Biochemist: The target is a YCII-related domain-containing protein from Hyphomicrobiales.

Target sequence: MAGNDGPRETTAPTIFHCRLIPPRPDFAFTLTEEERELMGRHADYLRGKLAEGTMILAGPVADPAGPWGLLILRVGSEAEARAVTDGDPVSNSGRGFRYEILPLISAIL

Starting minibinder: SAAGVELTEEKRKELVKIMLKIREYLEADNLEKAREIFEKYAESEEMRELLKGIYDYYIFNLVLFNGGEDSEKVYEEAKKKMAEVFN

Modelled complex:
């Protein structure tokens, strides 16, 4: 019967590289007790996102300039990625954590 | 603020390498080698505290992120193992 009048487009989830920048370069080595407790709540938050399938991967990166946190999110938009990172306890701590978010152009999974 | 010790870039690079080496030996259950690395670099009270900080940060994140519903027990077991390394 009649074919497509144009190409079919499928919307795939978008993959986002999210870099969690700690308040100082030596953060990982100089945690206070309060910061350790915050990182525990951060870890619980991320575990929930992993279980939901929202987050594919997270882990601290062994950068010589100072460790930082990597998240790879699978969400439908940059706005959704921002909502996820804004919900992180570290983002709401007032301690100077920042997230930098960039979409992947493509991904092999 | 009285937050942590400020480190030179060169010292931070060194600490990252130490962190990765200690992790490698702990994951291989080679406590003797992990202790040797710690003792090699724990020449001052400052370095000793920094190395304990790496240890707490790495173990805390690794255990909590990967521990599932038993994460507290896994964390406490990891702390005991590391206590044998850091006396």
């Amino acid at each position: 019967m009649a074919g497509n009048d144009g190409p079919r487009e499928t919307t795939a989830p978008t993959i986002f590289h999210c870099r969690l920048i700690p308040p100082r370069p030596d953060f990982a080595f100089t945690l206070t007790e309060e910061e350790r407790e915050l990182m525990g709540r951060h870890a619980d938050y991320l575990r929930g996102k992993l279980a939901e399938g929202t987050m594919i991967l997270a882990g601290p990166v062994a950068d010589p300039a100072g460790p930082w946190g990597l998240l790879i999110l699978r969400v439908g938009s940059e706005a959704e990625a921002r909502a996820v990172t804004d919900g992180d306890p570290v983002s709401n701590s007032g301690r100077g954590f920042r997230y930098e978010i960039l979409p992947l152009i493509s991904a092999i999974l | 603020s009285a937050a942590g010790v400020e480190l030179t870039e060169e010292k931070r690079k060194e600490l990252v390498k130490i962190m990765l080496k200690i992790r490698e030996y702990l994951e291989a259950d080679n406590l003797e080698k992990a202790r040797e690395i710690f003792e090699k670099y724990a020449e001052s009270e400052e370095m000793r505290e920094l190395l304990k900080g790496i240890y707490d940060y790495y173990i805390f994140n690794l255990v909590l992120f990967n521990g599932g519903e038993d994460s507290e027990k896994v964390y406490e077991e990891a702390k005991k193992k590391m206590a044998e390394v850091f006396n």

Structural biologist: All structures and binding outcomes here are computational predictions; none has been measured.

Biochemist: Would the binder bind better or worse after V16I and L64A?

Structural biologist: Better, by prediction, so this becomes the incumbent, the design to beat. In helix 1, Ile16 keeps valine's contacts with target Phe29 and Ala62 but loses Pro67. In helix 3, the smaller Ala64 still reaches target Ala43. Binder Leu7 gains contact with Phe29 and a backbone hydrogen bond to Asp26, while binder Arg12 loses its bond to Ala65. The loop may sit better, but neither mutation can be credited alone.

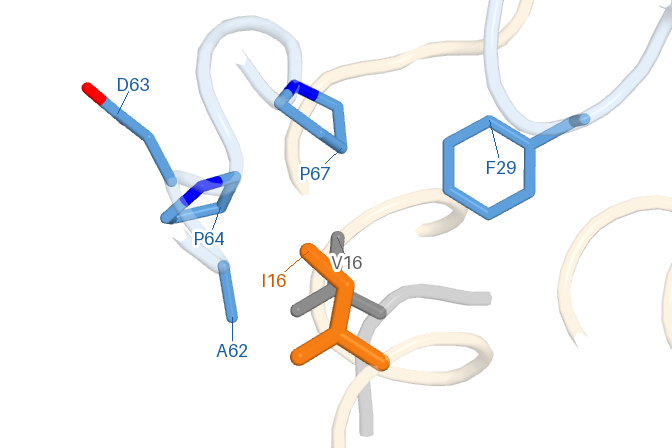
V16I near target Phe29, Ala62 and Pro67, with the old side chain gray, the new one orange and target residues blue. Each close-up shows one of several predicted models, with close polar atoms joined by dashes; the text follows the consensus of the predictions, so the two can differ.

Biochemist: Does the A3S, F60Y variant enhance binding?

Structural biologist: No, predicted binding falls. Loop position 3 has no lasting target contact either way. In helix 3, Phe60 lies against target Arg36, whereas Tyr60 meets Met39. The added hydroxyl may favor a less useful ring position.

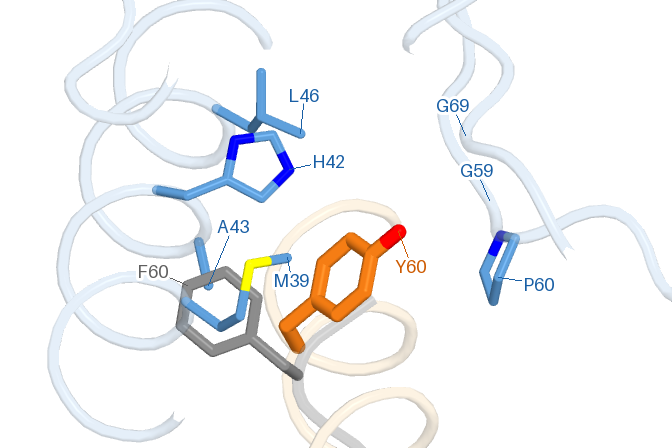
F60Y near target Met39, His42 and Ala43, with the old binder laid onto the new pose.

Biochemist: Might the E6H, E9I, L20M, Y57V variant be expected to bind more poorly?

Structural biologist: Yes, poorer binding is expected. Tyr57, in helix 3, spans target Phe27, Ala28, Leu31 and Pro60; valine reaches only Ala28, probably leaving a hydrophobic patch uncovered. His6 also loses target Pro25 and Ile9 loses Ala65, while position 20 stays off the interface.

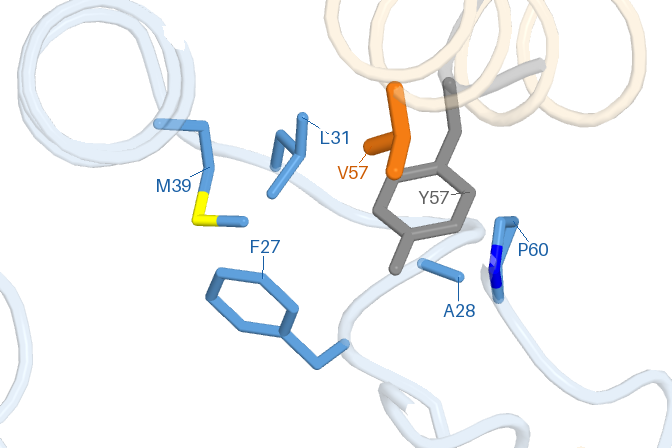
Y57V beside target Phe27, Ala28, Leu31 and Pro60.

Biochemist: Better or worse after A2L, E6P, E9D and F65L?

Structural biologist: Worse, the predictions say. Leu65, in helix 3, keeps target Ala58 and adds Leu46, but Pro6 loses Pro25, and the shorter Asp9 only grazes Pro64 and Ala65. Leu2 finds no partner. A looser hold on those target loops may outweigh the gains.

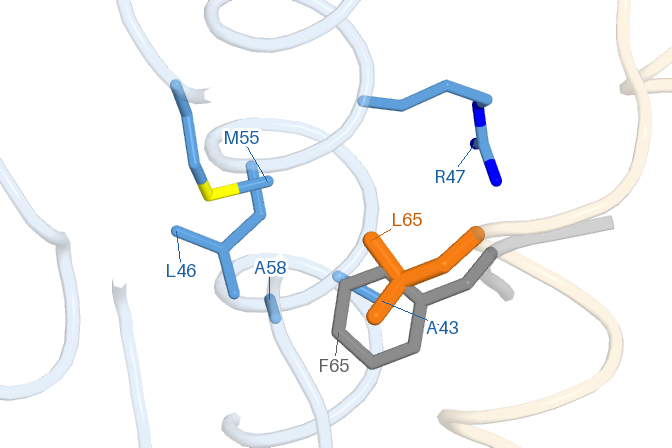
F65L beside target Leu46 and Ala58.

Biochemist: Do L7A and G53E enhance binding?

Structural biologist: No, predicted binding drops sharply, with no reliable placement of the binder. Leu7 lies against target Asp26 and Phe29, and alanine would remove most of that hydrophobic surface. Gly53, in helix 3, skims target Ala28 and Phe29, where glutamate might be crowded. Either could be responsible.

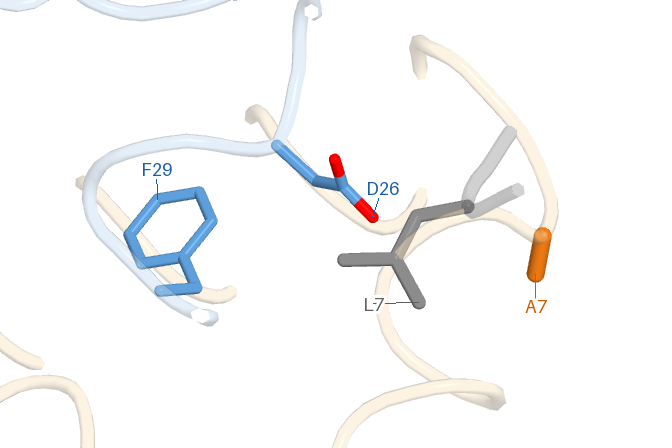
L7A with target Asp26 and Phe29.

Biochemist: Might S1V with G68K bind more poorly?

Structural biologist: Yes, that is the prediction. Val1 loses serine's faint contact with target Arg24. Loop residue 68 still only brushes target Arg47, now with a like charge that may repel it. The binder also shifts: its Phe60 moves from Arg36 to His42 and Ala43, and its Ala64 loses Ala43.

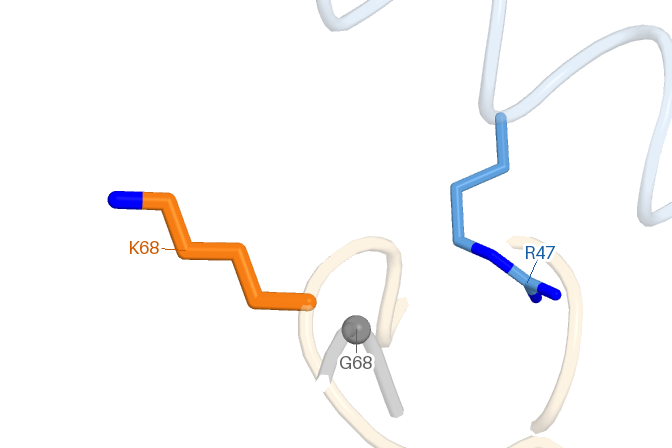
G68K with target Arg47.

Biochemist: Would it bind better or worse after E9K and F65L?

Structural biologist: Worse, apparently, in the model. Lys9, in helix 1, keeps target Pro64 but loses Ala65, and binder Arg12 loses Pro64. Leu65 touches Ala58, as phenylalanine does. Both variants containing F65L fall behind, hinting that the flat ring fits better, though neither isolates it.

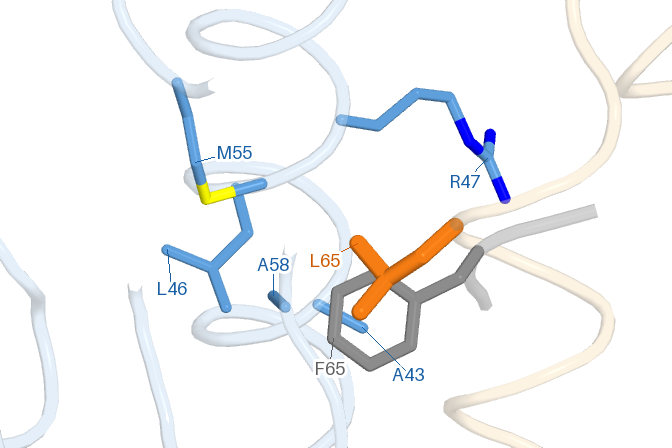
F65L near target Ala43, Leu46 and Ala58.

Biochemist: Does the E9I, Y57E variant enhance binding?

Structural biologist: No, it is predicted to be far worse, and the complex becomes uncertain. Ile9 removes a charge beside target Pro64 and Ala65. Glu57 would put one against the nonpolar Phe27, Leu31 and Pro60. Burying a carboxylate is costly, so I suspect that mutation more.

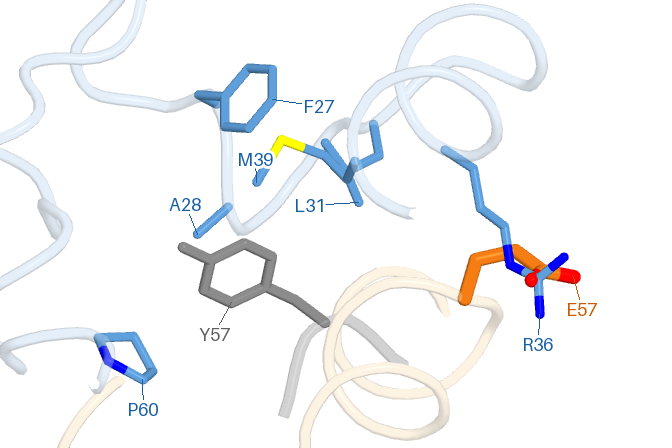
Y57E near target Phe27, Leu31 and Pro60, with the variant laid onto the earlier design's pose.

Biochemist: Might L7Y with I54M be expected to bind more poorly?

Structural biologist: Yes, much more poorly, with no dependable docking predicted. Leu7 and Ile54, from the opening loop and helix 3, both touch target Phe29. A bulky tyrosine and a flexible methionine may spoil the fit around its ring.

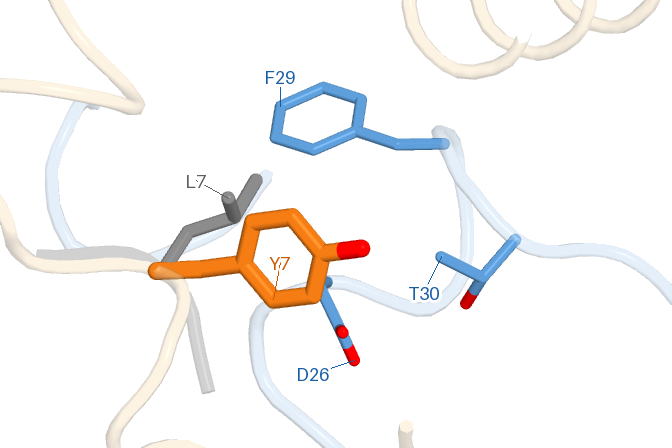
L7Y with target Asp26, Phe29 and Thr30.

Biochemist: Better or worse after L7N and A64I?

Structural biologist: Far worse by prediction, again without a trustworthy arrangement. Asparagine is near leucine's size but polar, a poor match for target Phe29. Ile64 adds branched bulk against target Ala43, although the starting leucine fits there. Leu7 is the common factor in this variant and the L7A and L7Y ones.

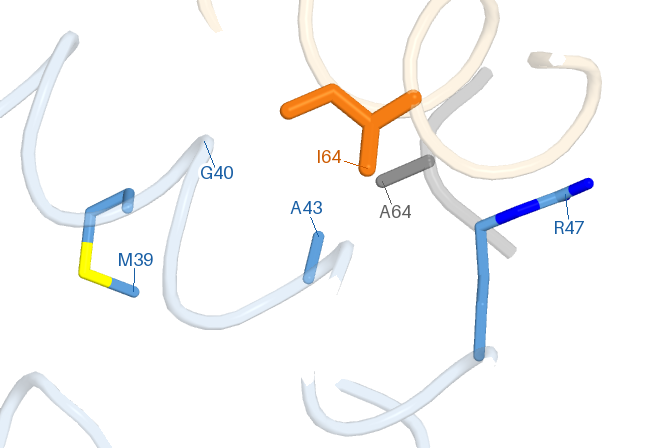
A64I near target Met39, Gly40 and Ala43.

Biochemist: Does the A2L, E6K, E9K, I54L variant enhance binding?

Structural biologist: Yes, predicted binding improves, and all four mutations enter the incumbent. Leu2 reaches target Thr30, which alanine does not. Leu54 keeps Ala28 and Phe29 and adds a backbone-to-backbone hydrogen bond with Ala28. Lys6 gives up Pro25 and skims Asp26, whose negative charge may suit it; Lys9 keeps only Pro64. A2L and E9K also occur in poorer variants, so context seems to matter.

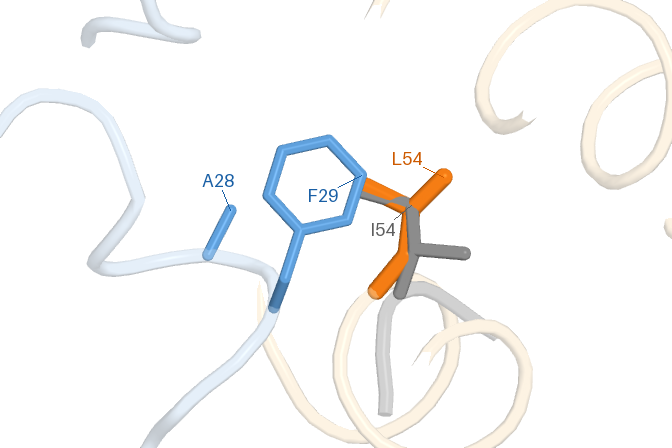
I54L beside target Ala28 and Phe29.

Biochemist: Might R12K, E49D, Y57F and L62P together bind more poorly?

Structural biologist: Yes, far poorer binding is expected, with no credible binding mode. Arg12, in helix 1, contacts target Pro25, Phe29, Pro64 and Ala65, forms a salt bridge with Asp26 and hydrogen-bonds to Pro64's backbone. Lysine keeps the charge but may not manage both polar links. Phe57 loses a hydroxyl, and Asp49 shortens a marginal contact with target Phe29. Pro62 could break helix 3, though the leucine it replaces lies off the interface.

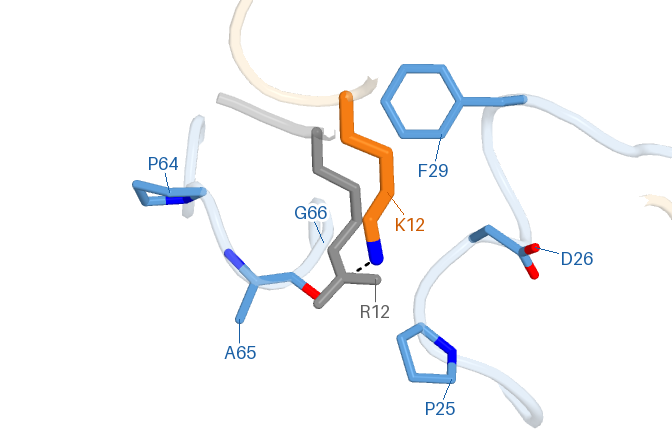
R12K among target Pro25, Asp26, Phe29 and Pro64.

Biochemist: Would the binder do better or worse with L26V and F60I?

Structural biologist: Better, as modelled, and both are kept. Position 26, in helix 1, makes no lasting target contact before or after. Neither does Phe60 in the outgoing incumbent, but Ile60 nestles against target Arg36 and Met39, while binder Asp56 loses Arg36. The compact side chain plausibly fits that target helix better, though L26V could contribute indirectly.

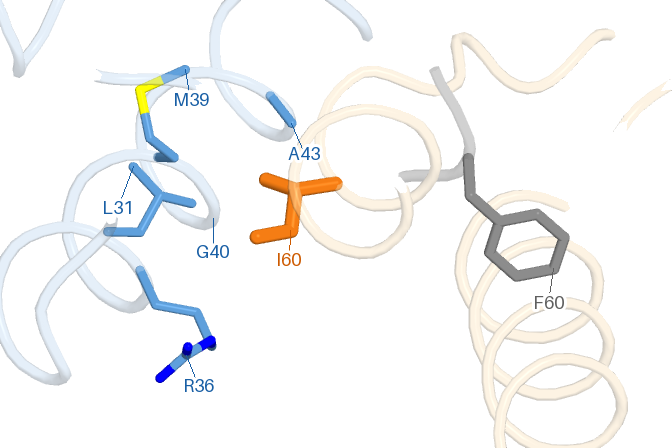
F60I beside target Arg36 and Met39, with the old binder laid onto the new pose.

Biochemist: Do R12E and S71L enhance binding?

Structural biologist: No, the predicted loss is large, and the binder's position is unresolved. Glu12 would replace the salt bridge to target Asp26 with repulsion. Ser71, in helix 4, has no regular target contact to lose, so charge reversal is the likelier cause.

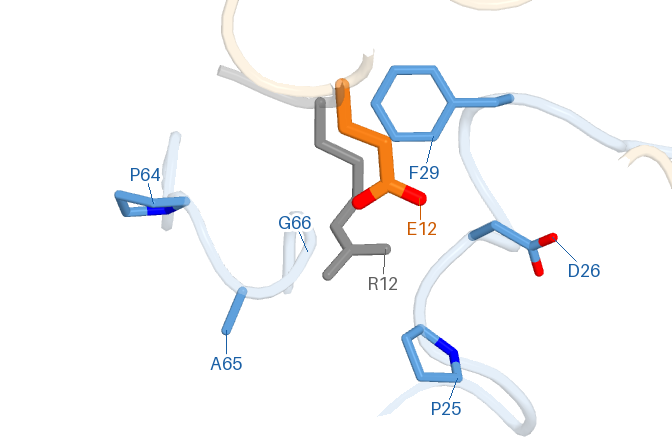
R12E among target Pro25, Asp26, Phe29 and Pro64.

Biochemist: Might the K9G, Y57Q, I60W, L62A variant bind more poorly?

Structural biologist: Yes, far more poorly by prediction, without a convincing complex. Gln57 removes the ring from the target's hydrophobic patch, and Trp60 may crowd Arg36 and Met39. Gly9 drops the side chain touching target Pro64, and Ala62 might weaken the binder's own packing. These effects cannot be separated.

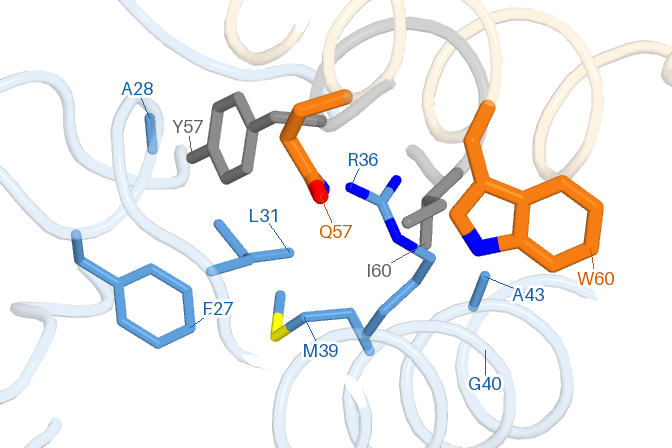
Y57Q and I60W near target Phe27, Leu31, Arg36 and Met39.

Biochemist: Better or worse after Y57S and Y75Q?

Structural biologist: Worse, the model suggests, despite new hydrogen bonds from Ser57 to target Ala28's backbone and from Gln75, in helix 4, to target Arg47, which Tyr75 only grazes. Serine abandons Phe27, Leu31, Met39 and Pro60, and the polar gains apparently cannot repay that lost surface.

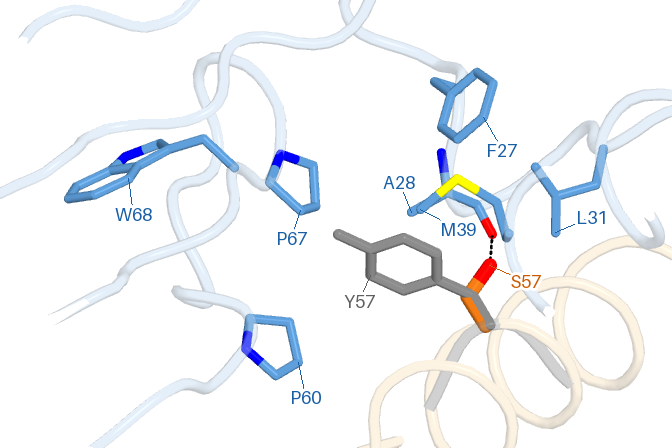
Y57S near target Phe27, Ala28, Leu31 and Met39.

Biochemist: Does the Y57L, S71V variant enhance binding?

Structural biologist: No, computed binding declines. Val71 gains contact with target Arg47, but Leu57 holds only Ala28 and Met39, losing Phe27, Leu31 and Pro60. Hydrophobicity alone seems insufficient without tyrosine's reach.

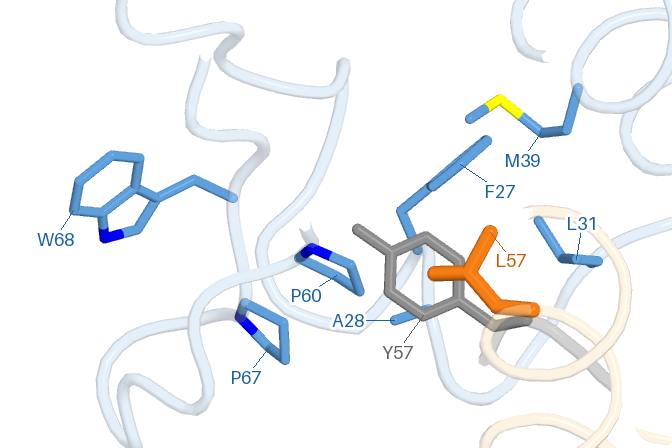
Y57L near target Phe27, Ala28, Met39 and Pro60.

Biochemist: Might K13Y with L15S be expected to bind more poorly?

Structural biologist: Yes, much more poorly; the prediction cannot place the binder with confidence. In helix 1, Lys13 rests on target Pro64 and Leu15 on Phe29. Serine would strip nonpolar cover from Phe29, and tyrosine might fit awkwardly beside Pro64.

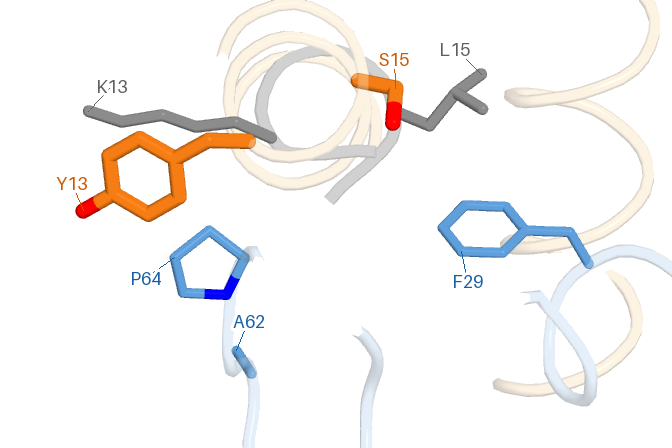
K13Y and L15S with target Phe29, Ala62 and Pro64.

Biochemist: Would it bind better or worse after R48K and S71A?

Structural biologist: Better, by prediction, and both are carried forward. Position 48, in helix 3, stays clear of the target. Ala71 contacts target Arg47, which serine does not steadily do. Its methyl may suit arginine's aliphatic stem, and alanine favors helices, but R48K could also play a part.

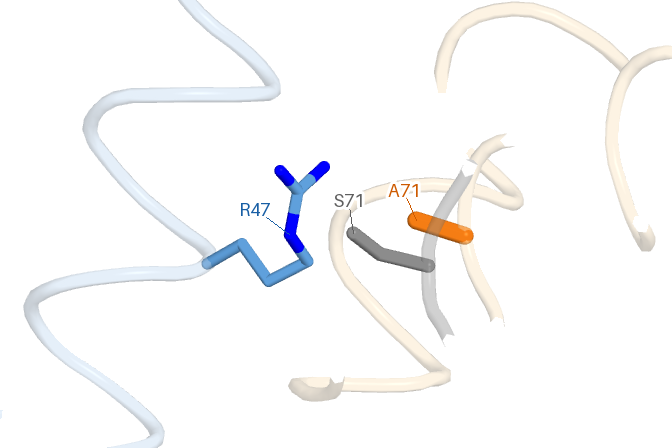
S71A beside target Arg47.

Biochemist: Which design is best overall?

Structural biologist: That last variant, predicted to bind far better than the start, with a confidently modelled interface. It carries A2L, E6K, E9K, V16I, L26V, R48K, I54L, F60I, L64A and S71A.

Final sequence: SLAGVKLTKEKRKELIKIMLKIREYVEADNLEKAREIFEKYAESEEMKELLKGLYDYYIINLVAFNGGEDAEKVYEEAKKKMAEVFN

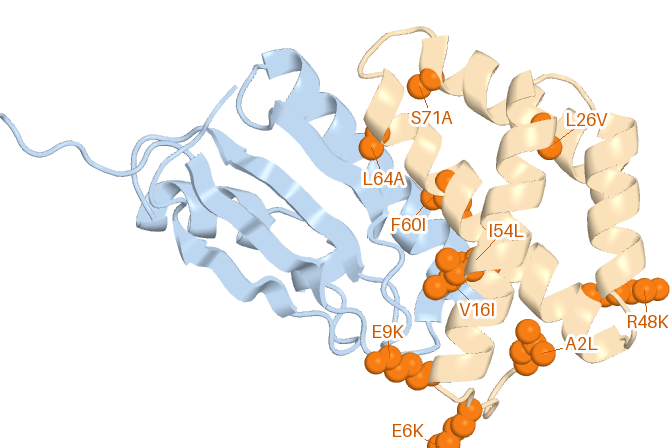
The whole final complex, with the target pale blue, the binder pale orange and side chains that differ from the start as orange spheres.

Biochemist: So what does this target want from a binder?

Structural biologist: The predictions favor nonpolar side chains around target Phe29, supplied by binder Leu7, Leu15, Ile16 and Leu54. They favor arginine at binder position 12, bridging target Asp26 and the Pro64 backbone, and tyrosine at 57, spanning target Phe27, Ala28, Leu31 and Pro60. Every variant replacing Leu7, Arg12 or Tyr57 fares worse, though always alongside other mutations.

Around that core, they favor compact, hydrophobic Ile60 against target Arg36 and Met39, acidic Asp56 forming a salt bridge with Arg36, and aromatic Phe65 over Ala58 and Gly59. At the edges, binder Leu2 meets Thr30, Lys9 and Lys13 rest on Pro64, and small Ala71 touches Arg47.

They argue against polar or resized residues at binder position 7, a negative charge at 12, small or charged residues at 57, larger rings at 60, and probably proline within helix 3. Above all, they discourage trading broad hydrophobic contact for scattered hydrogen bonds.